Predicted effects of side-chain swaps in a nanobody against the biotin carboxyl carrier protein subunit of acetyl-CoA carboxylase

A leucine near the start of the target chain is the centrepiece of this site: a greasy side chain on a strand, touched by several binder residues at once. The target is the biotin carboxyl carrier protein subunit of acetyl-CoA carboxylase from Pseudomonadota, and the binder is a nanobody. A structure prediction model generates every structure and binding outcome described here; none is measured.

Target sequence: TSTPLLGADSGVLVALEVAEGERVRAGQRVAILEAMKMEFEVKAPGGGIVRRLAASLGEPLEEGATLLFLEPTEDD
Starting nanobody sequence: QVQLQESGGGLVQAGGSLRLSCAASGQTSSIKPMGWFRQAPGKEREFVALIQLRSGKTYYADSVQGRFTISRDNAETTVYLQMNSLKPEDTAVYYCAALRPGSQQFFDDSAYWGQGTQVTVSS

A model of the two together, with the target as the first chain:
Amino acid sequence: TSTPLLGADSGVLVALEVAEGERVRAGQRVAILEAMKMEFEVKAPGGGIVRRLAASLGEPLEEGATLLFLEPTEDD
Amino acid sequence: QVQLQESGGGLVQAGGSLRLSCAASGQTSSIKPMGWFRQAPGKEREFVALIQLRSGKTYYADSVQGRFTISRDNAETTVYLQMNSLKPEDTAVYYCAALRPGSQQFFDDSAYWGQGTQVTVSS
């Protein structure tokens, strides 16, 4: 089943580098947020398949906002 | 320090309804998302529903979409899960969770967890 991936920082979503159905690896950059003229990378904490996008480009996001849902592909 | 306490679990016939509650106490002003997870015997804990406490946005697992509703009462930092049209497959221990500031996923060490409330749906 899929689980939410949340952003740790607030900011405007300036890049969304994955699409629904895409496989990602642990540490893969999936998004970039911008705050105070600095960019903050959002990386996948583990491998999985993107099942649902929950945020849009240009959207101002609060700390802890849901960005997407991952279905984990490896569990051991 | 945040403590979560679930209530409202029980035994119900298929097609029935239950309403779960989760009261948060302690340093609750830093909590931003809260949600419900469940674990059936022999299975891994799975996501059920999530609410963003500031915006009120909600998200549901596909298996419960349209049957379950998560809601909140921010005055008391309490979230609810209204479970309708219950099926035997919904039988599980239901856990309330609140994400620690700075975390990205609801892992054991990245969230506060309640002790769980049993929901049993008989056929």

Residues are numbered sequentially along each chain as shown. The leucine is target L6. In the starting model, binder P33 (CDR1) and L99, Q104 and F106 (CDR3) pack on it, and the backbone of Q104 pairs with its backbone. Around it lie two different surfaces. One is greasy: target P4 and F69 meet binder F47, L50 and Y59, and target P45 meets Q105. The other is acidic: target E59 forms a salt bridge with binder K57, and E63 lies against K32. Between them, binder Q52 hydrogen-bonds near target G64 and T66.

1. Introduce R54Y, G102K and S103G together and what you get is a large predicted decline in binding. The best design so far remains the starting one. In it, R54 (CDR2) lies near target E62, while G102 and S103 (CDR3) lie near A8 and L6, all with only slight contact. The model cannot place the new side chains reliably, so no new contacts can be read. R54Y removes a positive charge beside an acidic residue, which may contribute, but the three swaps are not separated.

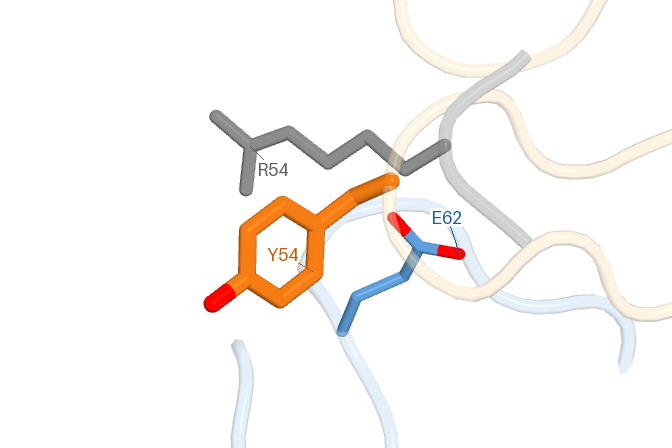
R54Y on the binder, with the old side chain in gray, the new one in orange and target residue E62 in blue. The close-ups each come from a single predicted structure, whose polar contacts are dashed; some don't hold up in repeat predictions, and the text doesn't count them.

2. Binding was evaluated for K32R, which is predicted to help. This candidate becomes the best design so far. Position 32, in CDR1, packs on target E63 before and after the swap. Both side chains are positively charged and suit an acidic neighbor, so the listed contacts do not explain why arginine is favored over lysine.

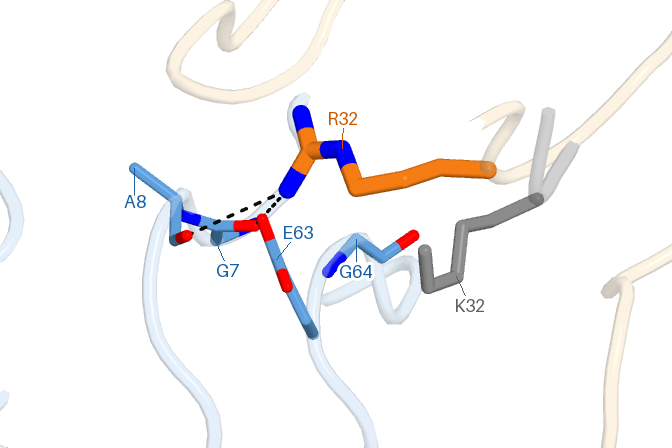
K32R on the binder, with target residues G7, A8, E63 and G64.

3. Entry P33D, predicted effect: strongly unfavorable for binding. The best design so far is kept. P33, in CDR1, packs on target L6; D33 still touches L6 and also G64. Elsewhere, R54 gains a salt bridge with E62, but R32 loses E63, L50 loses T66 and Q52 loses A65. A likely reason is that a charged side chain sits poorly against a greasy leucine.

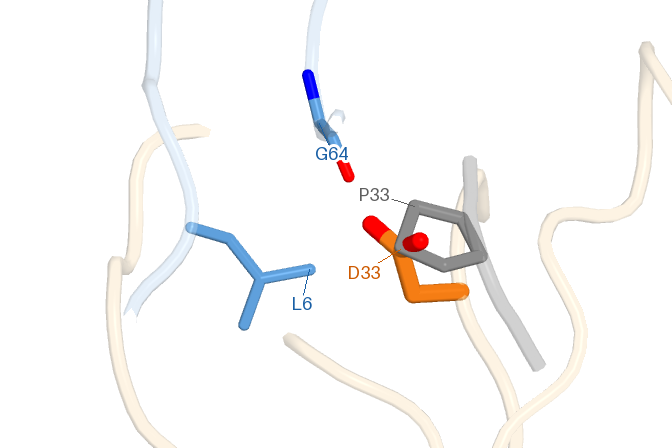
P33D on the binder, with target residues L6 and G64.

4. Here's my read on L50Y: probably a large loss in affinity, so the best design so far stands. L50, in CDR2, packs on target P4 and T66. With tyrosine there, the model gives no dependable placement to compare. Tyrosine is bulkier and carries a polar hydroxyl, and probably does not fit where leucine does.

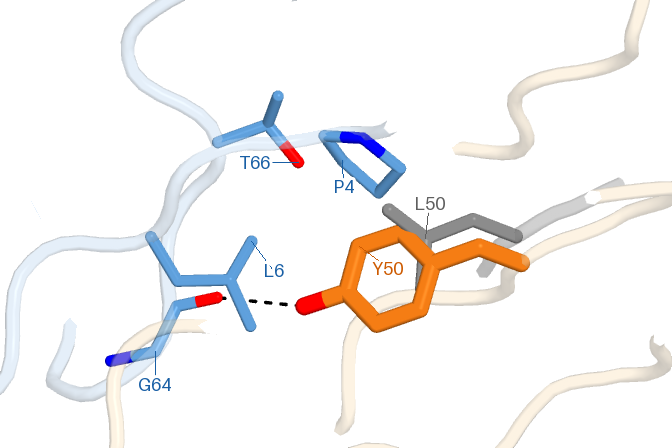
L50Y on the binder, with target residues P4, L6, G64 and T66.

5. Relative to the best design so far, Q52R probably binds far worse, and it is not carried forward. Q52, in CDR2, packs on target E62 and A65, and its side chain hydrogen-bonds to the backbone of G64 and to T66. The arginine cannot be placed with confidence. Its longer, charged side chain probably cannot stand in for glutamine's compact set of contacts, even with acidic residues nearby.

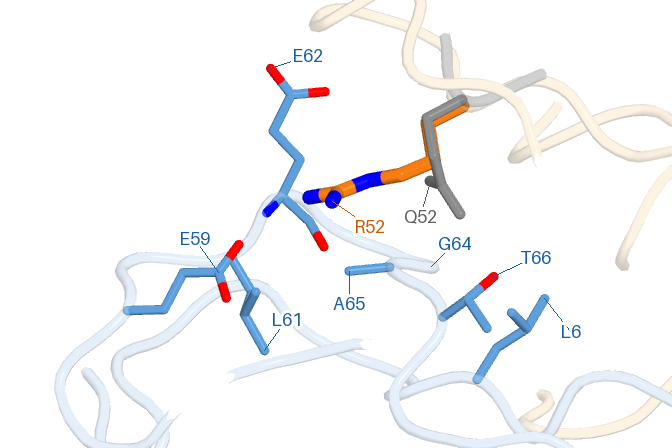
Q52R on the binder, with target residues L6, E59, L61, E62, G64, A65 and T66.

6. Swap K57Y, standing against the best design so far: it is predicted to underperform it, and the earlier design is retained. K57, in CDR2, forms a salt bridge with target E59; Y57 makes only marginal contact with that residue. The charge pairing is gone, but the contacts alone do not show whether that loss or the bulk of the new ring matters more.

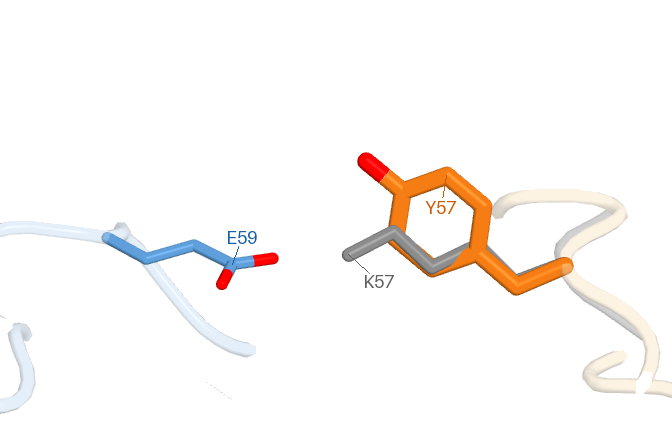
K57Y on the binder, with target residue E59.

7. Introduce P33M and what you get is a large predicted decline in binding; the best design so far is unchanged. P33 packs on target L6, whereas the methionine has no reliable modelled position. Methionine is greasy too, so matching the character of L6 does not seem to be enough. Its longer side chain may be what fits badly.

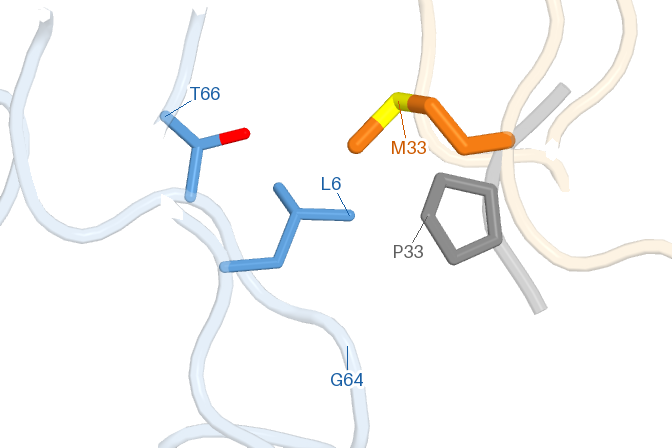
P33M on the binder, with target residues L6, G64 and T66.

8. Binding was evaluated for P33L, R54E and Q104M together, which are predicted to hurt it badly. The best design so far stays in place. There, P33 packs on target L6, and the backbone of R54 hydrogen-bonds to E62. Q104 packs on L5 and L6, pairs backbone to backbone with L6, and hydrogen-bonds through its side chain to the backbone of K43. None of the replacements is placed confidently. Methionine cannot replace the side-chain hydrogen bond of Q104, which may matter, but the blame cannot be divided among the three.

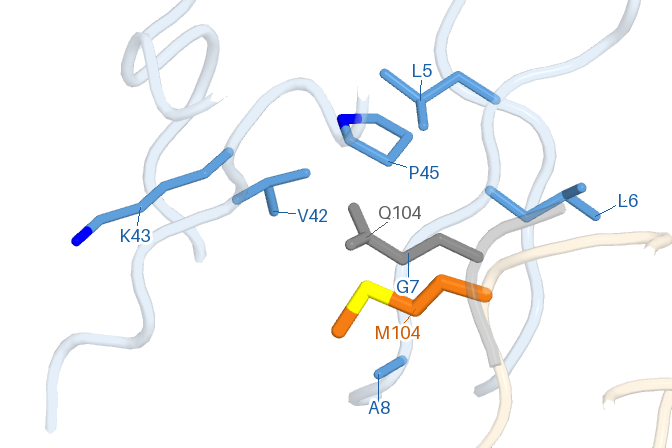
Q104M laid onto the earlier design's pose, with target residues L5, L6, G7, A8, V42, K43 and P45.

9. Entry P33W, S103L and Q104G, predicted effect: strongly unfavorable for binding. The candidate is set aside. P33 and Q104 start with the contacts just described, and S103 lies loosely near target G7 and A8. The model offers no trustworthy contacts for the new residues. Glycine has no side chain with which to reach K43, a plausible contributor, though again the swaps arrive together.

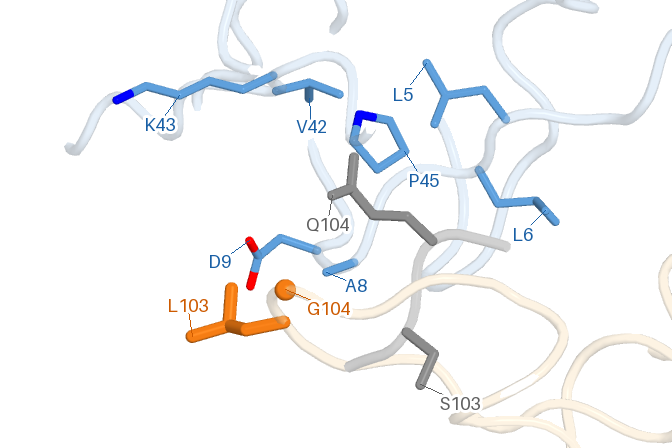
Q104G and S103L laid onto the earlier design's pose, with target residues L5, L6, A8, D9, V42, K43 and P45.

10. Here's my read on K57I: probably no real difference, so the best design so far is kept. The salt bridge from K57 to target E59 disappears, I57 has no lasting contact of its own, and R32 no longer packs on E63. Since isoleucine is tolerated without the salt bridge, the weaker prediction for tyrosine here probably owes something to its large ring, not only to the missing charge.

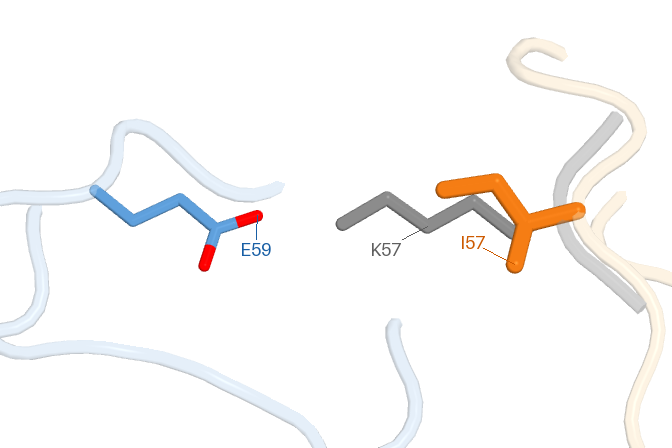
K57I on the binder, with target residue E59.

11. Relative to the best design so far, P33Y probably binds far worse and is not adopted. P33 packs on target L6; the tyrosine lacks a dependable position, so its contacts are unknown. As with methionine, the likely problem is a side chain too large for this spot.

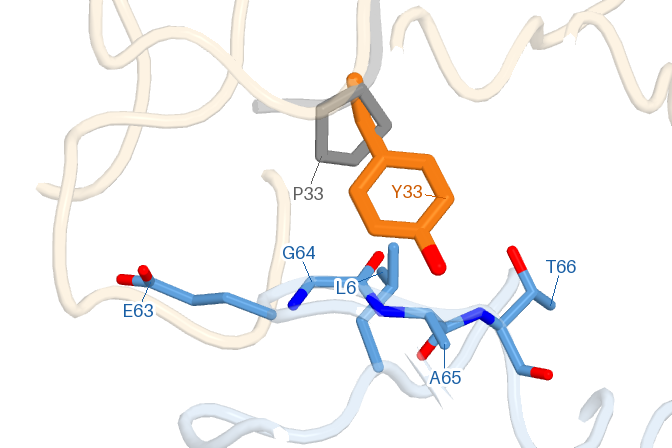
P33Y laid onto the earlier design's pose, with target residues L6, E63, G64, A65 and T66.

12. Swaps Q52N, Y59V and Q104L, standing against the best design so far: they are predicted to underperform it by a wide margin, and it remains the reference. N52 only grazes target E62, E63 and G64, losing the hydrogen bonds of Q52. Y59 (CDR2) packs on A54, T66 and F69, but V59 keeps only F69. L104 retains the backbone pairing with L6 and packs on L6, G7 and A8, but loses the hydrogen bond to K43. Contacts from R32 to E63, L50 to T66 and S55 to E62 also go. The shorter side chains at 52 and 59 probably cover less of the target, though no single swap can be held responsible.

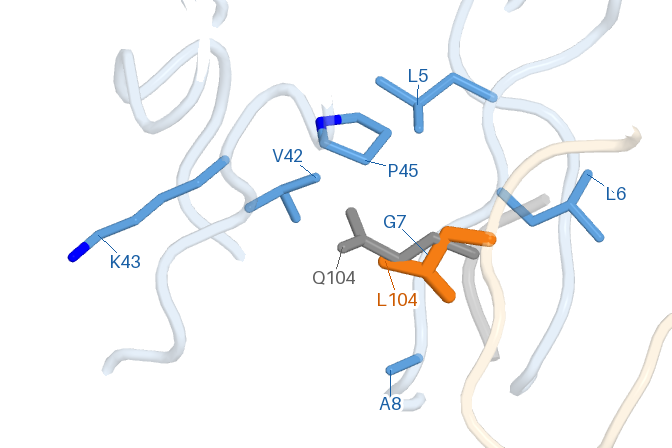
Q104L on the binder, with target residues L5, L6, G7, A8, V42, K43 and P45.

13. Introduce Q105M and what you get is a predicted improvement in binding, making this the best design so far. Q105, in CDR3, hydrogen-bonds to target T3 and packs on L5 and P45. M105 gives up the hydrogen bond, keeps L5 and P45, and adds L70. Q104 and F107 now also pack on P45, while L50 loses T66 and F106 loses L6. A greasy side chain probably suits this greasy patch better than a polar one.

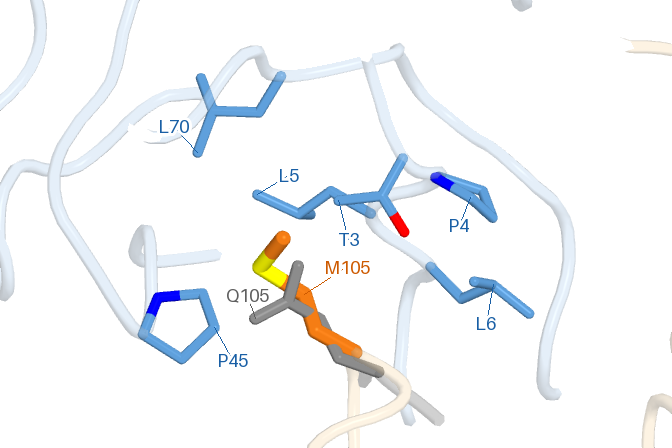
Q105M on the binder, with target residues T3, P4, L5, L6, P45 and L70.

14. Binding was evaluated for P33T, Q52E and S110G together, which are predicted to help. This candidate becomes the best design so far. T33 still packs on target L6 and adds a side-chain hydrogen bond to the backbone of G64. E52 keeps A65 and T66, gives up the bond to G64, and gains one to the backbone of T66. Position 110 (CDR3) has no steady contact either way. R54 gains a salt bridge with E62, Y59 packs on R52, and the backbone of G102 hydrogen-bonds to E63; S55 loses its bonds to E62, and Q104 one to the backbone of L6. Threonine, small and able to hydrogen-bond, probably suits position 33, but the gain belongs to the set.

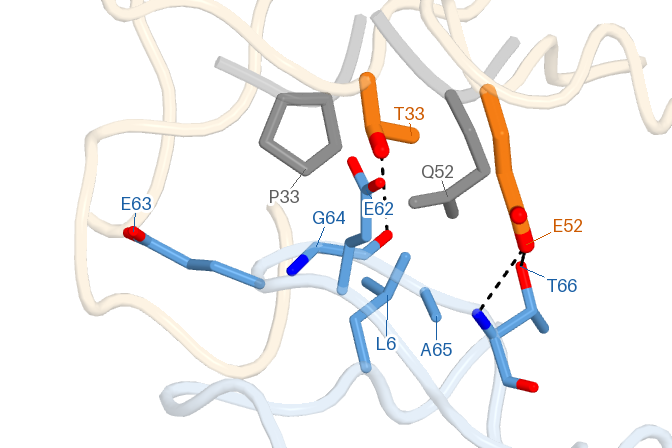
Q52E and P33T on the binder, with target residues L6, E62, E63, G64, A65 and T66.

15. Entry T33P, E52N and Q104S, predicted effect: strongly unfavorable for binding. The best design so far is kept. P33 packs on target L6 and G64 without threonine's hydrogen bond. N52 bonds only to the backbone of E63, losing A65 and T66. S104 keeps the backbone pairing with L6 but loses L5 and K43. M105 gains T3 and L5, and the backbone of Y60 bonds to R52, while Y59 loses R52 and G102 loses E63. The side chains at 52 and 104 are probably too short, though the swaps are not separated.

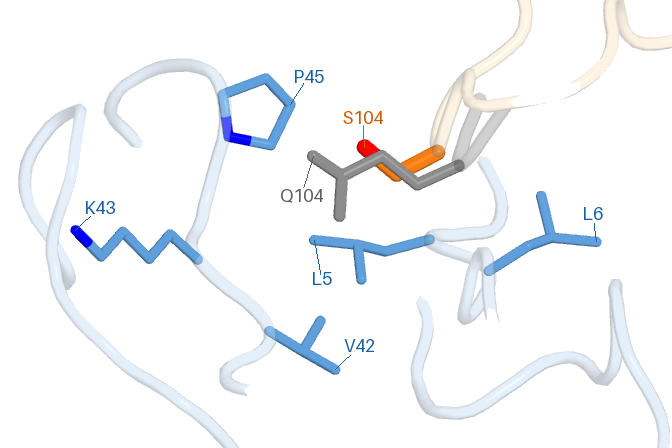
Q104S on the binder, with target residues L5, L6, V42, K43 and P45.

16. Here's my read on E52P: probably a large loss in affinity, so the best design so far stands. E52 packs on target A65 and hydrogen-bonds to T66 and its backbone; P52 merely brushes E62. T33 loses L6, Y59 loses R52, and Q104 trades L5 for L6, while the backbone of Y60 gains a bond to R52. Proline's side chain cannot hydrogen-bond, which probably accounts for much of the drop.

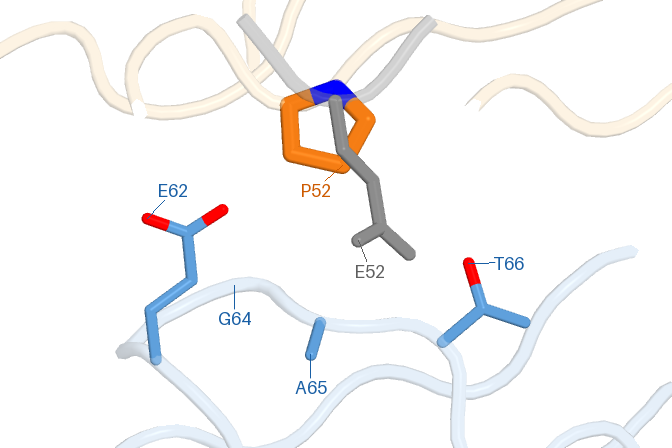
E52P on the binder, with target residues E62, G64, A65 and T66.

The best design overall is the one from candidate 14, carrying K32R, P33T, Q52E, Q105M and S110G. It is predicted to bind far better than the starting nanobody.

Best design sequence: QVQLQESGGGLVQAGGSLRLSCAASGQTSSIRTMGWFRQAPGKEREFVALIELRSGKTYYADSVQGRFTISRDNAETTVYLQMNSLKPEDTAVYYCAALRPGSQMFFDDGAYWGQGTQVTVSS

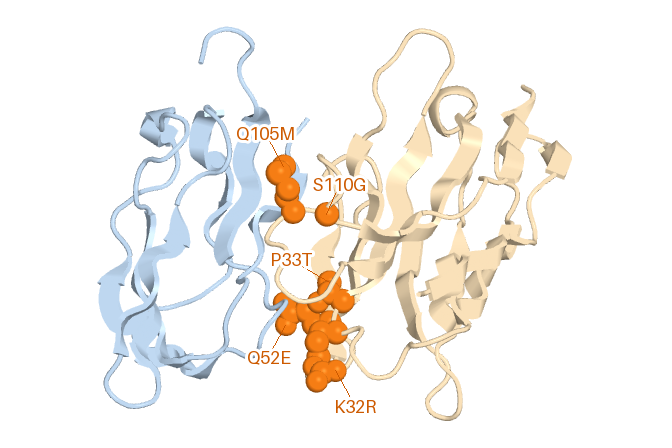
The whole complex, target in pale blue and binder in pale orange, with side chains that differ from the start as orange spheres.

What this target wants from a binder, as far as the predictions favor it, is a greasy core with well-placed polar contacts around it. Against L6, position 33 favors a small, uncharged side chain: proline works and threonine does well within its set, while aspartate, methionine and tyrosine each fare much worse alone. Position 50 favors leucine over tyrosine. Position 105 favors greasy methionine beside P45.

Position 52 needs a side chain of glutamine or glutamate length that can hydrogen-bond around G64 and T66; arginine and proline fail there alone, and asparagine fails in company. Glutamine at 104 looks valuable for its reach to K43, but every replacement there comes with other swaps, so that lesson is tentative. The same doubt covers keeping tyrosine at 59.

Toward the acidic residues, arginine at 32 is favored near E63, and arginine at 54 can pair with E62. At 57, lysine and isoleucine are predicted to be about equal, so the salt bridge with E59 seems dispensable, but tyrosine is best avoided. Position 110 touches nothing steadily, and its own effect is unresolved.